An exposed patch of aromatic side chains bordered by acids poses two chemical problems: a binder has to cover the rings, and it has to do so without burying a charge that has no partner. The site on large ribosomal subunit protein uL29 from Berkelbacteria bacterium presented this mixture on a mostly helical surface.

Target sequence: MSQSNKFLTSIRKYDPKKLTEEIGKRNEAIRTLRFDLGFGTVSSLKDLRVARRELAQLKTVLKEKSLAETK

Starting design, a 126-residue nanobody (VHH): QVQLQESGGGLVQAGGSLRLSCAASGNISGITRTGWYRQAPGKERELVASILGDSETNYADSVKGRFTISRDNAKNTVYLQMNSLKPEDTAVYYCAAIQKYRLPGSPGLLDATLYWGQGTQVTVSS

Co-folded model of the target and the binder:
């Protein structure tokens, strides 16, 4: 199992409020990691790629739950 | 919840030296890279130098060979030794620090926060 599959399985258990909080955390982390790259921390590139992937997955799951709850 | 306090700024003649200090306090667990930005009037804030741990450094080209960044972990303080100062070094110098924690659950998930100090003025007269 890929690590993204494990993450996706875990976040599907979250309610929309929790998903929104986790999205906010990734947006903040991405902004800070971009700064840290400019600061000279090249290893932040790997962390940035992971944060962007997780952000996309969170947004996808939130959209799926919003569609299922909207009538 | 990290406070950064700069000190050591002032007025100095061209060719002179100053040493800036950045002391970190509060919940300092997880601070990784700390460094200095500067902002001259009417200009954007620009990187001067940063240090990760006690040895991995990064310098702007304009300061290489003149400035040296170092860290005293016992005092949670980062220093910028500025030698051979030029009028173009005149700016407000800001300390900045990155705090990182790895959160449980997801591989690679990182909680990262950027902190700024209030700045210290450095003025280099010709």
């Amino acid at each position: 199992m890929s690590q993204s599959n494990k993450f996706l399985t875990s976040i599907r258990k979250y309610d929309p409020k929790k998903l929104t909080e986790e999205i906010g955390k990734r947006n903040e982390a991405i902004r800070t990691l971009r700064f840290d790259l400019g600061f000279g921390t090249v290893s932040s590139l790997k962390d940035l790629r992971v944060a962007r992937r997780e952000l996309a997955q969170l947004k996808t799951v939130l959209k799926e739950k919003s569609l299922a709850e909207t009538k | 919840q990290v406070q950064l306090q700069e000190s050591g700024g002032g007025l100095v003649q061209a060719g002179g030296s100053l040493r800036l200090s950045c002391a970190a306090s509060g919940n300092i667990s997880g601070i990784t890279r700390t460094g200095w930005y500067r902002q001259a009037p009417g200009k954007e804030r620009e990187l001067v130098a940063s240090i990760l741990g006690d040895s991995e450094t990064n310098y702007a080209d304009s300061v290489k060979g003149r400035f040296t960044i170092s860290r005293d972990n016992a005092k949670n303080t980062v220093y910028l030794q500025m030698n051979s100062l030029k009028p173009e070094d005149t700016a407000v110098y800001y300390c900045a620090a990155i705090q990182k924690y790895r959160l449980p659950g997801s591989p690679g998930l990182l909680d990262a926060t950027l902190y700024w100090g209030q700045g210290t003025q450095v003025t280099v007269s010709s």

Numbering runs sequentially along each chain and follows no antibody scheme. Every binding outcome here was computed from predicted structures, and nothing was measured.

In the starting model, target Phe35 and Phe39 lay against the binder's framework and the base of CDR3. Binder Lys100 and Arg102 paired with target Asp36 and Asp47, respectively.

## Mutant 1

Grafting A96M onto the starting design improved its predicted grip on the target. At the base of CDR3, Ala96 had touched only target Phe39, whereas Met96 also reached Phe35. In this background, the longer, flexible side chain probably filled space beside the rings.

Binder Arg33 gained a salt bridge to target Asp36 but left Gly40, and binder Lys100 gained links to target Ser43 and Asp47. Binder Ser50 and Asn58 lost their hydrogen bonds to the target's Phe39 backbone. This mutant became the current lead.

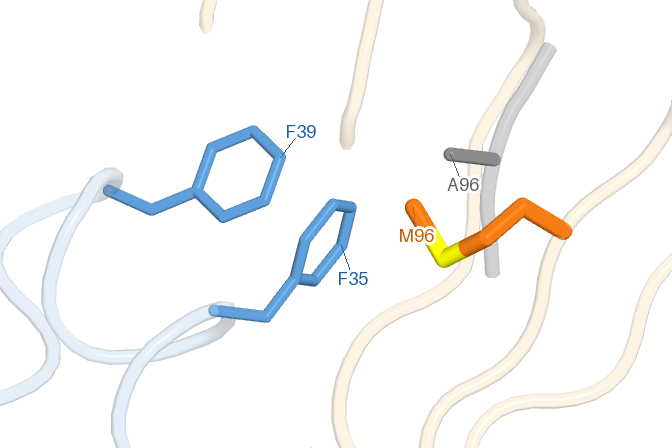
A96M is shown with the old side chain in gray, the new one in orange, and target Phe35 and Phe39 in blue. Each close-up shows one of several predicted models, with close polar atoms joined by dashes; only those that persist from model to model count as bonds in the text.

## Mutant 2

As a result of S50Y, predicted affinity decreased, and the edit was dropped. This CDR2 position lay against target Phe39 with either residue. Tyrosine may have been too bulky there, though the contacts did not explain the loss.

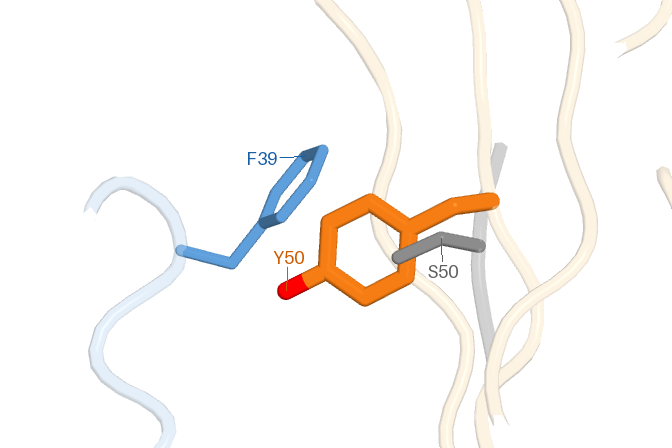
S50Y is shown beside target Phe39.

## Mutant 3

In the modelled complex, L52K with A112G and L114V was a strongly affinity-reducing change, so the current lead stood. In CDR2, Leu52 had only grazed target Thr41. In CDR3, Ala112 had rested on target Ala29, Thr32 and Leu33, and Leu114 on Phe35. The mutant could not be placed reliably. Trimming two nonpolar contacts was a plausible cause, but no edit was isolated.

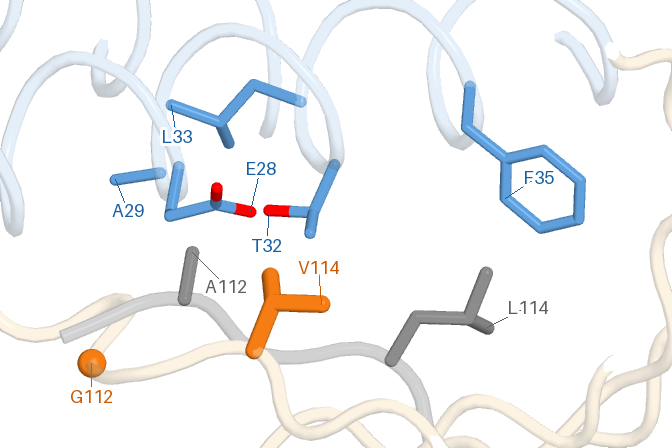
A112G and L114V are shown with target Ala29, Thr32, Leu33 and Phe35.

## Mutant 4

The affinity prediction for L110I with T113Y showed no real departure from the current lead, and neither edit was kept. In CDR3, Ile110 retained leucine's contact with target Asp47 and added Ala51. Tyr113 met target Glu28, where threonine had only brushed Thr32. The extra contact brought no evident benefit.

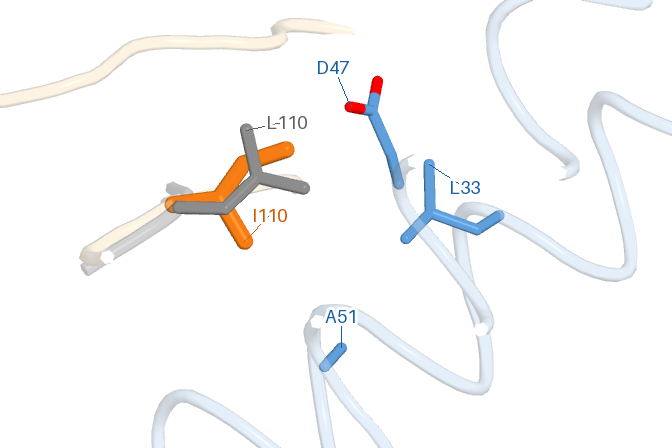
L110I is shown with target Leu33, Asp47 and Ala51.

## Mutant 5

With R33Y, P107W and L109Y, the binder was predicted to grip far worse, and all three were discarded. Arg33 in CDR1 had formed a salt bridge with target Asp36, lain against Phe39 and hydrogen-bonded to Thr41. In CDR3, Pro107 had touched target Ser10, and Leu109 target Arg26. No dependable pose emerged, possibly because of the lost charge or the added aromatic bulk.

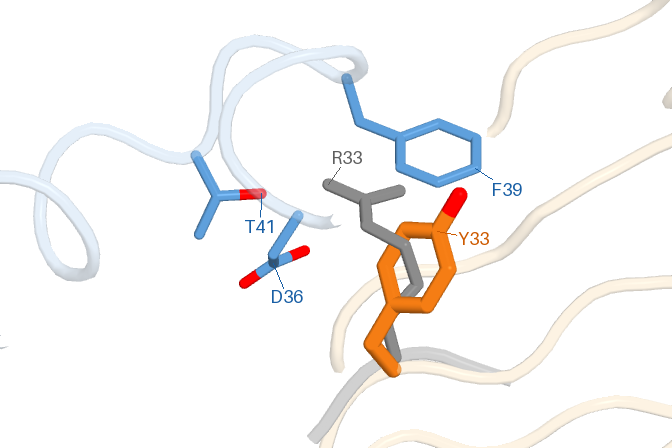
R33Y is laid onto the earlier design's pose, near target Asp36, Phe39 and Thr41.

## Mutant 6

Put simply, L114Q was expected to make the binder stick less tightly, and it was not retained. Gln114 still touched target Phe35, but a polar amide was probably a poorer partner for the ring than leucine's hydrocarbon.

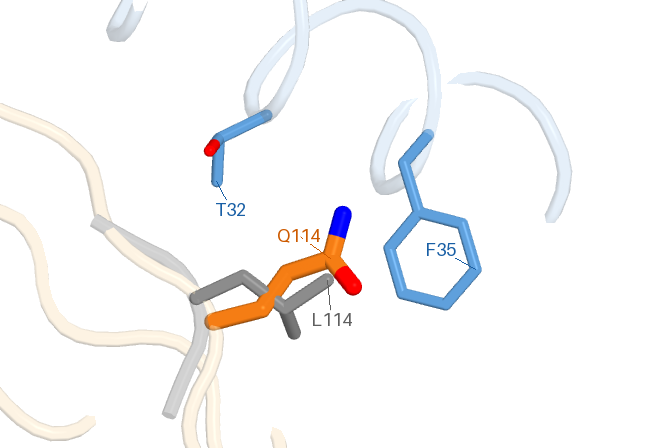
L114Q is shown with target Thr32 and Phe35.

## Mutant 7

Grafting L114F onto the current lead greatly loosened its predicted grip, so leucine stayed. Phe114 kept the contact with target Phe35 and added Arg31 and Thr32, while binder Thr113 gained a hydrogen bond to target Glu28. These gains did not explain the decline. Shape may have mattered here as well as hydrophobicity.

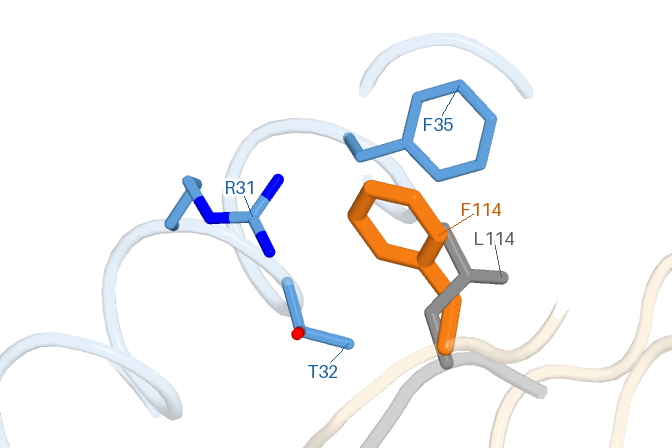
L114F is shown with target Arg31, Thr32 and Phe35.

## Mutant 8

As a result of M96A and L109V, computed affinity decreased, and the pair was set aside. Val109 touched target Arg26 as leucine had, while Ala96 lost target Phe35 and scarcely reached Phe39. The hydrogen bonds from binder Ser50 and Asn58 returned, but binder Arg33 lost its salt bridge to target Asp36. This largely reversed the changes in mutant 1, although a cost from valine could not be excluded.

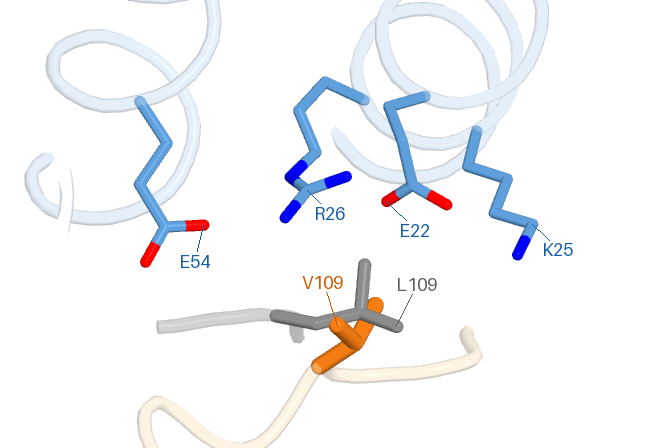
L109V is shown with target Glu22, Lys25, Arg26 and Glu54.

## Mutant 9

For the modelled complex, R33K with L110M was sharply affinity-reducing, and the current lead was kept. No credible pose replaced the one in which binder Arg33 met target Asp36, Phe39 and Thr41, and binder Leu110 met Asp47. Lysine keeps the charge but lacks arginine's flat, multiply hydrogen-bonding group. That may have mattered, but so may the methionine.

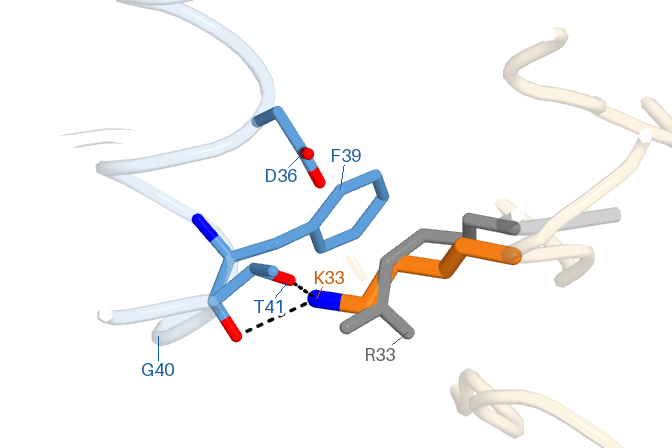
R33K is shown with target Asp36, Phe39, Gly40 and Thr41.

## Mutant 10

The affinity prediction for L109A with A112V was an improvement over the current lead. Leu109 had leaned on target Arg26, whereas Ala109 met Val50 and hydrogen-bonded through its backbone to Glu54. Val112 still covered target Ala29, Thr32 and Leu33, without alanine's backbone hydrogen bond to Thr32. Binder Lys100 lost its bond to target Ser43, and binder Leu110 left Asp47.

The smaller residue at 109 may have let the loop settle while valine filled a nonpolar patch, but the two effects were not separated. Both edits joined Met96 in the current lead.

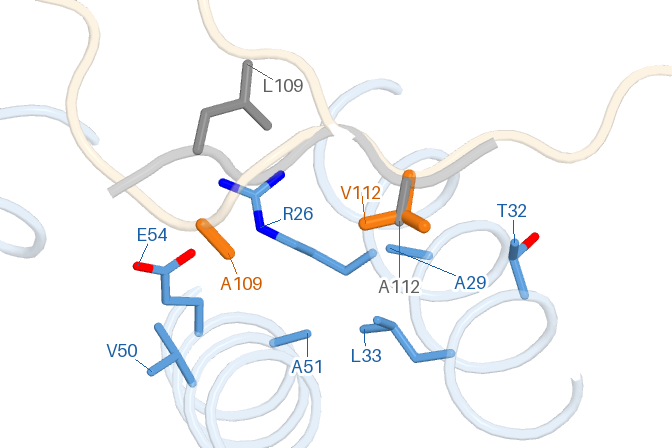
A112V and L109A are shown with target Arg26, Ala29, Thr32, Leu33, Val50 and Glu54.

## Mutant 11

With S50L, P107L and L114A, the modelled grip was far worse, and none was carried forward. The original residues had touched target Phe39, Ser10 and Phe35, respectively, and the mutant's placement was uncertain. Crowding one ring, uncovering the other or reshaping the loop could each have contributed.

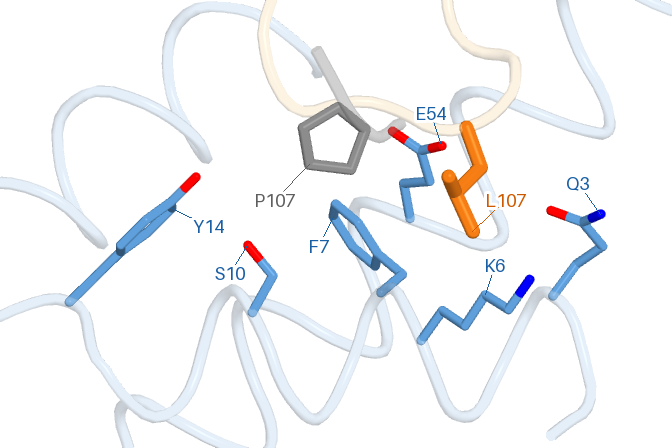
P107L is shown with target Phe7, Ser10, Tyr14 and Glu54.

## Mutant 12

In short, P107G made the binder stick less tightly in the prediction, so proline stayed. Pro107 had rested on target Ser10, but glycine found no lasting partner. Binder Ala109 lost its backbone bond to target Glu54, although Leu110 regained target Asp47. Proline's rigid ring probably helped hold the loop in position.

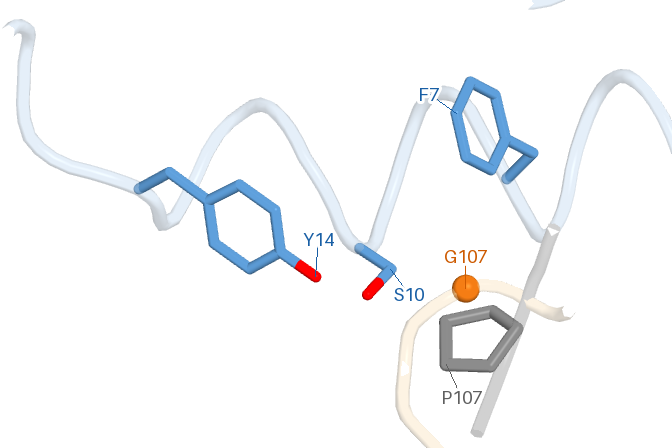
P107G is shown with target Phe7, Ser10 and Tyr14.

## Mutant 13

Grafting I98V, G108L and L114F onto the current lead severely loosened its predicted grip, and the set was dropped. In CDR3, Ile98 had covered target Thr32, Phe35 and Asp36, Gly108 had skimmed Phe7, Arg26 and Glu54, and Leu114 had met Phe35. No trustworthy pose remained. L114F had been costly alone in mutant 7, so the other edits could not be judged.

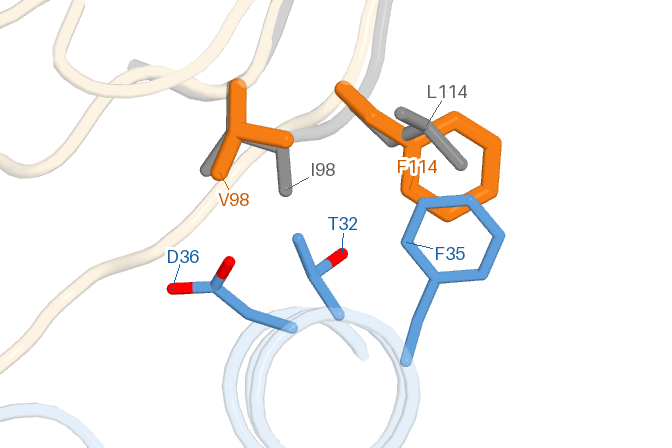
L114F and I98V are laid onto the earlier design's pose, near target Thr32, Phe35 and Asp36.

## Mutant 14

As a result of P107G and T113K, expected affinity decreased, and neither was adopted. Lys113, like threonine, only brushed target Glu28 and Thr32, while Gly107 gave up target Ser10 for a faint touch on Gln3. Binder Tyr37 and Leu110 picked up target Phe39 and Asp47, respectively. As in mutant 12, binder Ala109 lost its bond to target Glu54, which pointed to the glycine.

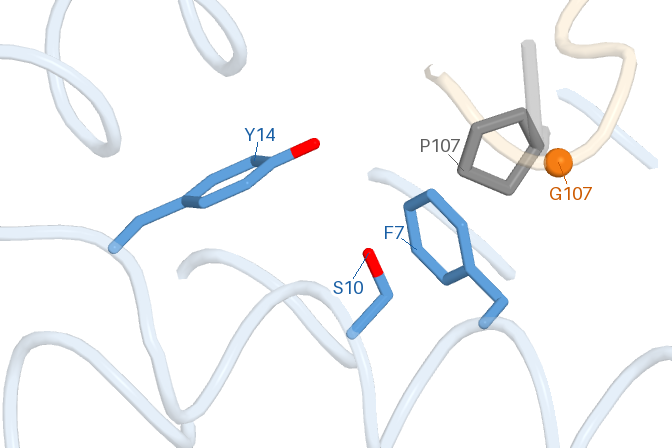
P107G is shown near target Phe7, Ser10 and Tyr14.

## Mutant 15

In the computed complex, R33N with K100R and D111T was a heavily affinity-reducing change, leaving the current lead in place. Binder Arg33 had paired with target Asp36. In CDR3, Lys100 had bonded to target Ser44 and Asp47, and Asp111 had grazed Lys25. The mutant had no well-defined pose. Disturbed pairing with the target's acids was a possible reason.

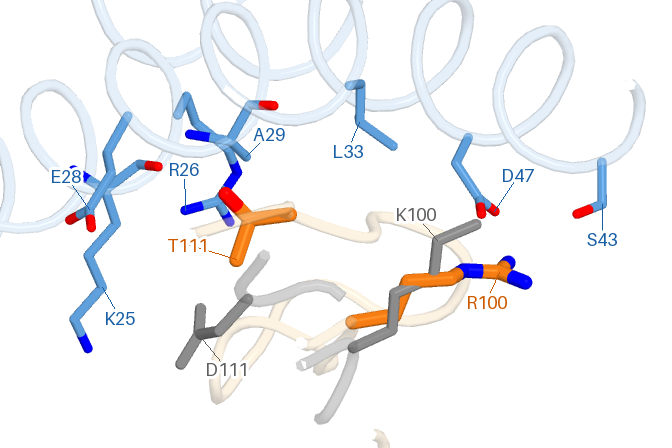
K100R and D111T are laid onto the earlier design's pose, near target Lys25, Ser43 and Asp47.

## Mutant 16

The affinity prediction for S50N, V112T and L114R was a steep decline from the current lead, and all were discarded. Binder Ser50 had touched target Phe39, Val112 the patch around target Leu33, and Leu114 target Phe35. No reliable arrangement was found. The new polar and charged groups probably suited these largely nonpolar surfaces poorly.

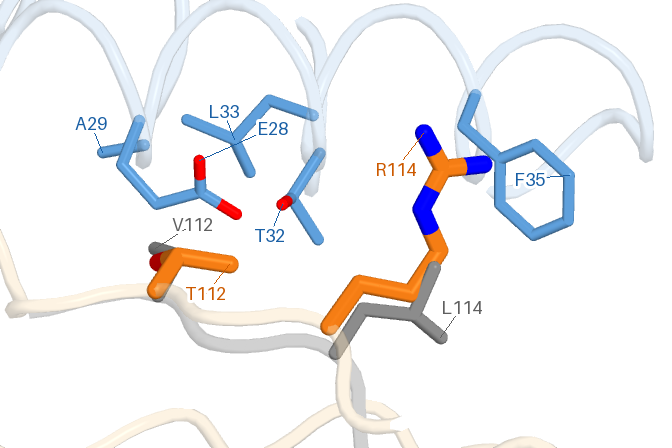
V112T and L114R are shown with target Ala29, Thr32, Leu33 and Phe35.

## Mutant 17

With E56D, M96A and Y101N, the binder was predicted to grip better, and it became the current lead. Neither position 56 in CDR2 nor 101 in CDR3 held a stable target contact before or after. Ala96 kept target Phe39 and gave up Phe35.

Binder Arg33 traded its salt bridge with target Asp36 for contact with Gly40 and a hydrogen bond to that residue's backbone. Binder Tyr37 gained contact with target Phe39 as Asn58 lost it, and binder Ile98 left target Thr32. These exchanges did not clearly explain the gain, and no single edit could be credited. The value of Met96 apparently depended on the surrounding sequence.

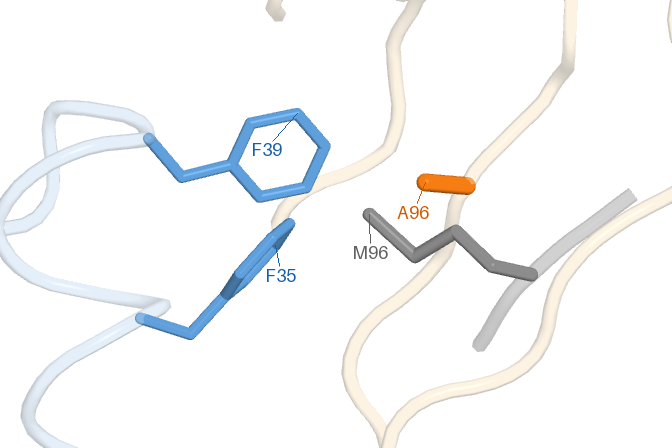
M96A is shown with target Phe35 and Phe39.

## What the predictions favored

Mutant 17 was the best design overall, with far better predicted binding than the start. It carried E56D, Y101N, L109A and A112V, with position 96 back at alanine.

Final sequence: QVQLQESGGGLVQAGGSLRLSCAASGNISGITRTGWYRQAPGKERELVASILGDSDTNYADSVKGRFTISRDNAKNTVYLQMNSLKPEDTAVYYCAAIQKNRLPGSPGALDVTLYWGQGTQVTVSS

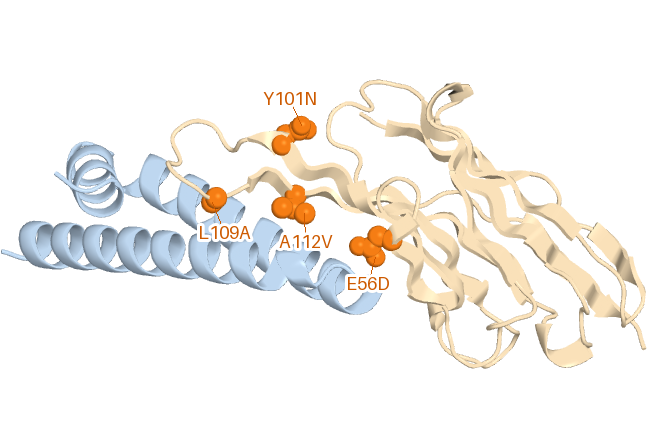
The final complex is shown with the target in pale blue, the binder in pale orange, and side chains that differ from the start as orange spheres.

The predictions favored a closely fitted, mostly nonpolar cover for target Phe35 and Phe39, built from binder Tyr37, Leu47, Ala96, Ile98, Leu114 and Trp116. Leucine at 114 did better than glutamine or phenylalanine, while 96 accepted alanine or methionine depending on context. At the rim, a small Ser50 and Asn58 hydrogen-bonded to the target's Phe39 backbone. Binder Arg33 bonded to target Gly40 and Thr41, and binder Lys100 paired with target Asp36 and Asp47.

Along CDR3, the models favored a rigid Pro107 and the combination of a small Ala109 with a nonpolar Val112. The loop backbone bonded to target Glu54, and the valine covered target Ala29, Thr32 and Leu33.

Single edits argued against tyrosine at 50, glycine at 107, and polar or aromatic replacements at 114. Replacing Arg33 always accompanied a large predicted loss, though it was never tested alone. Added contacts were not in themselves a sign of better predicted binding.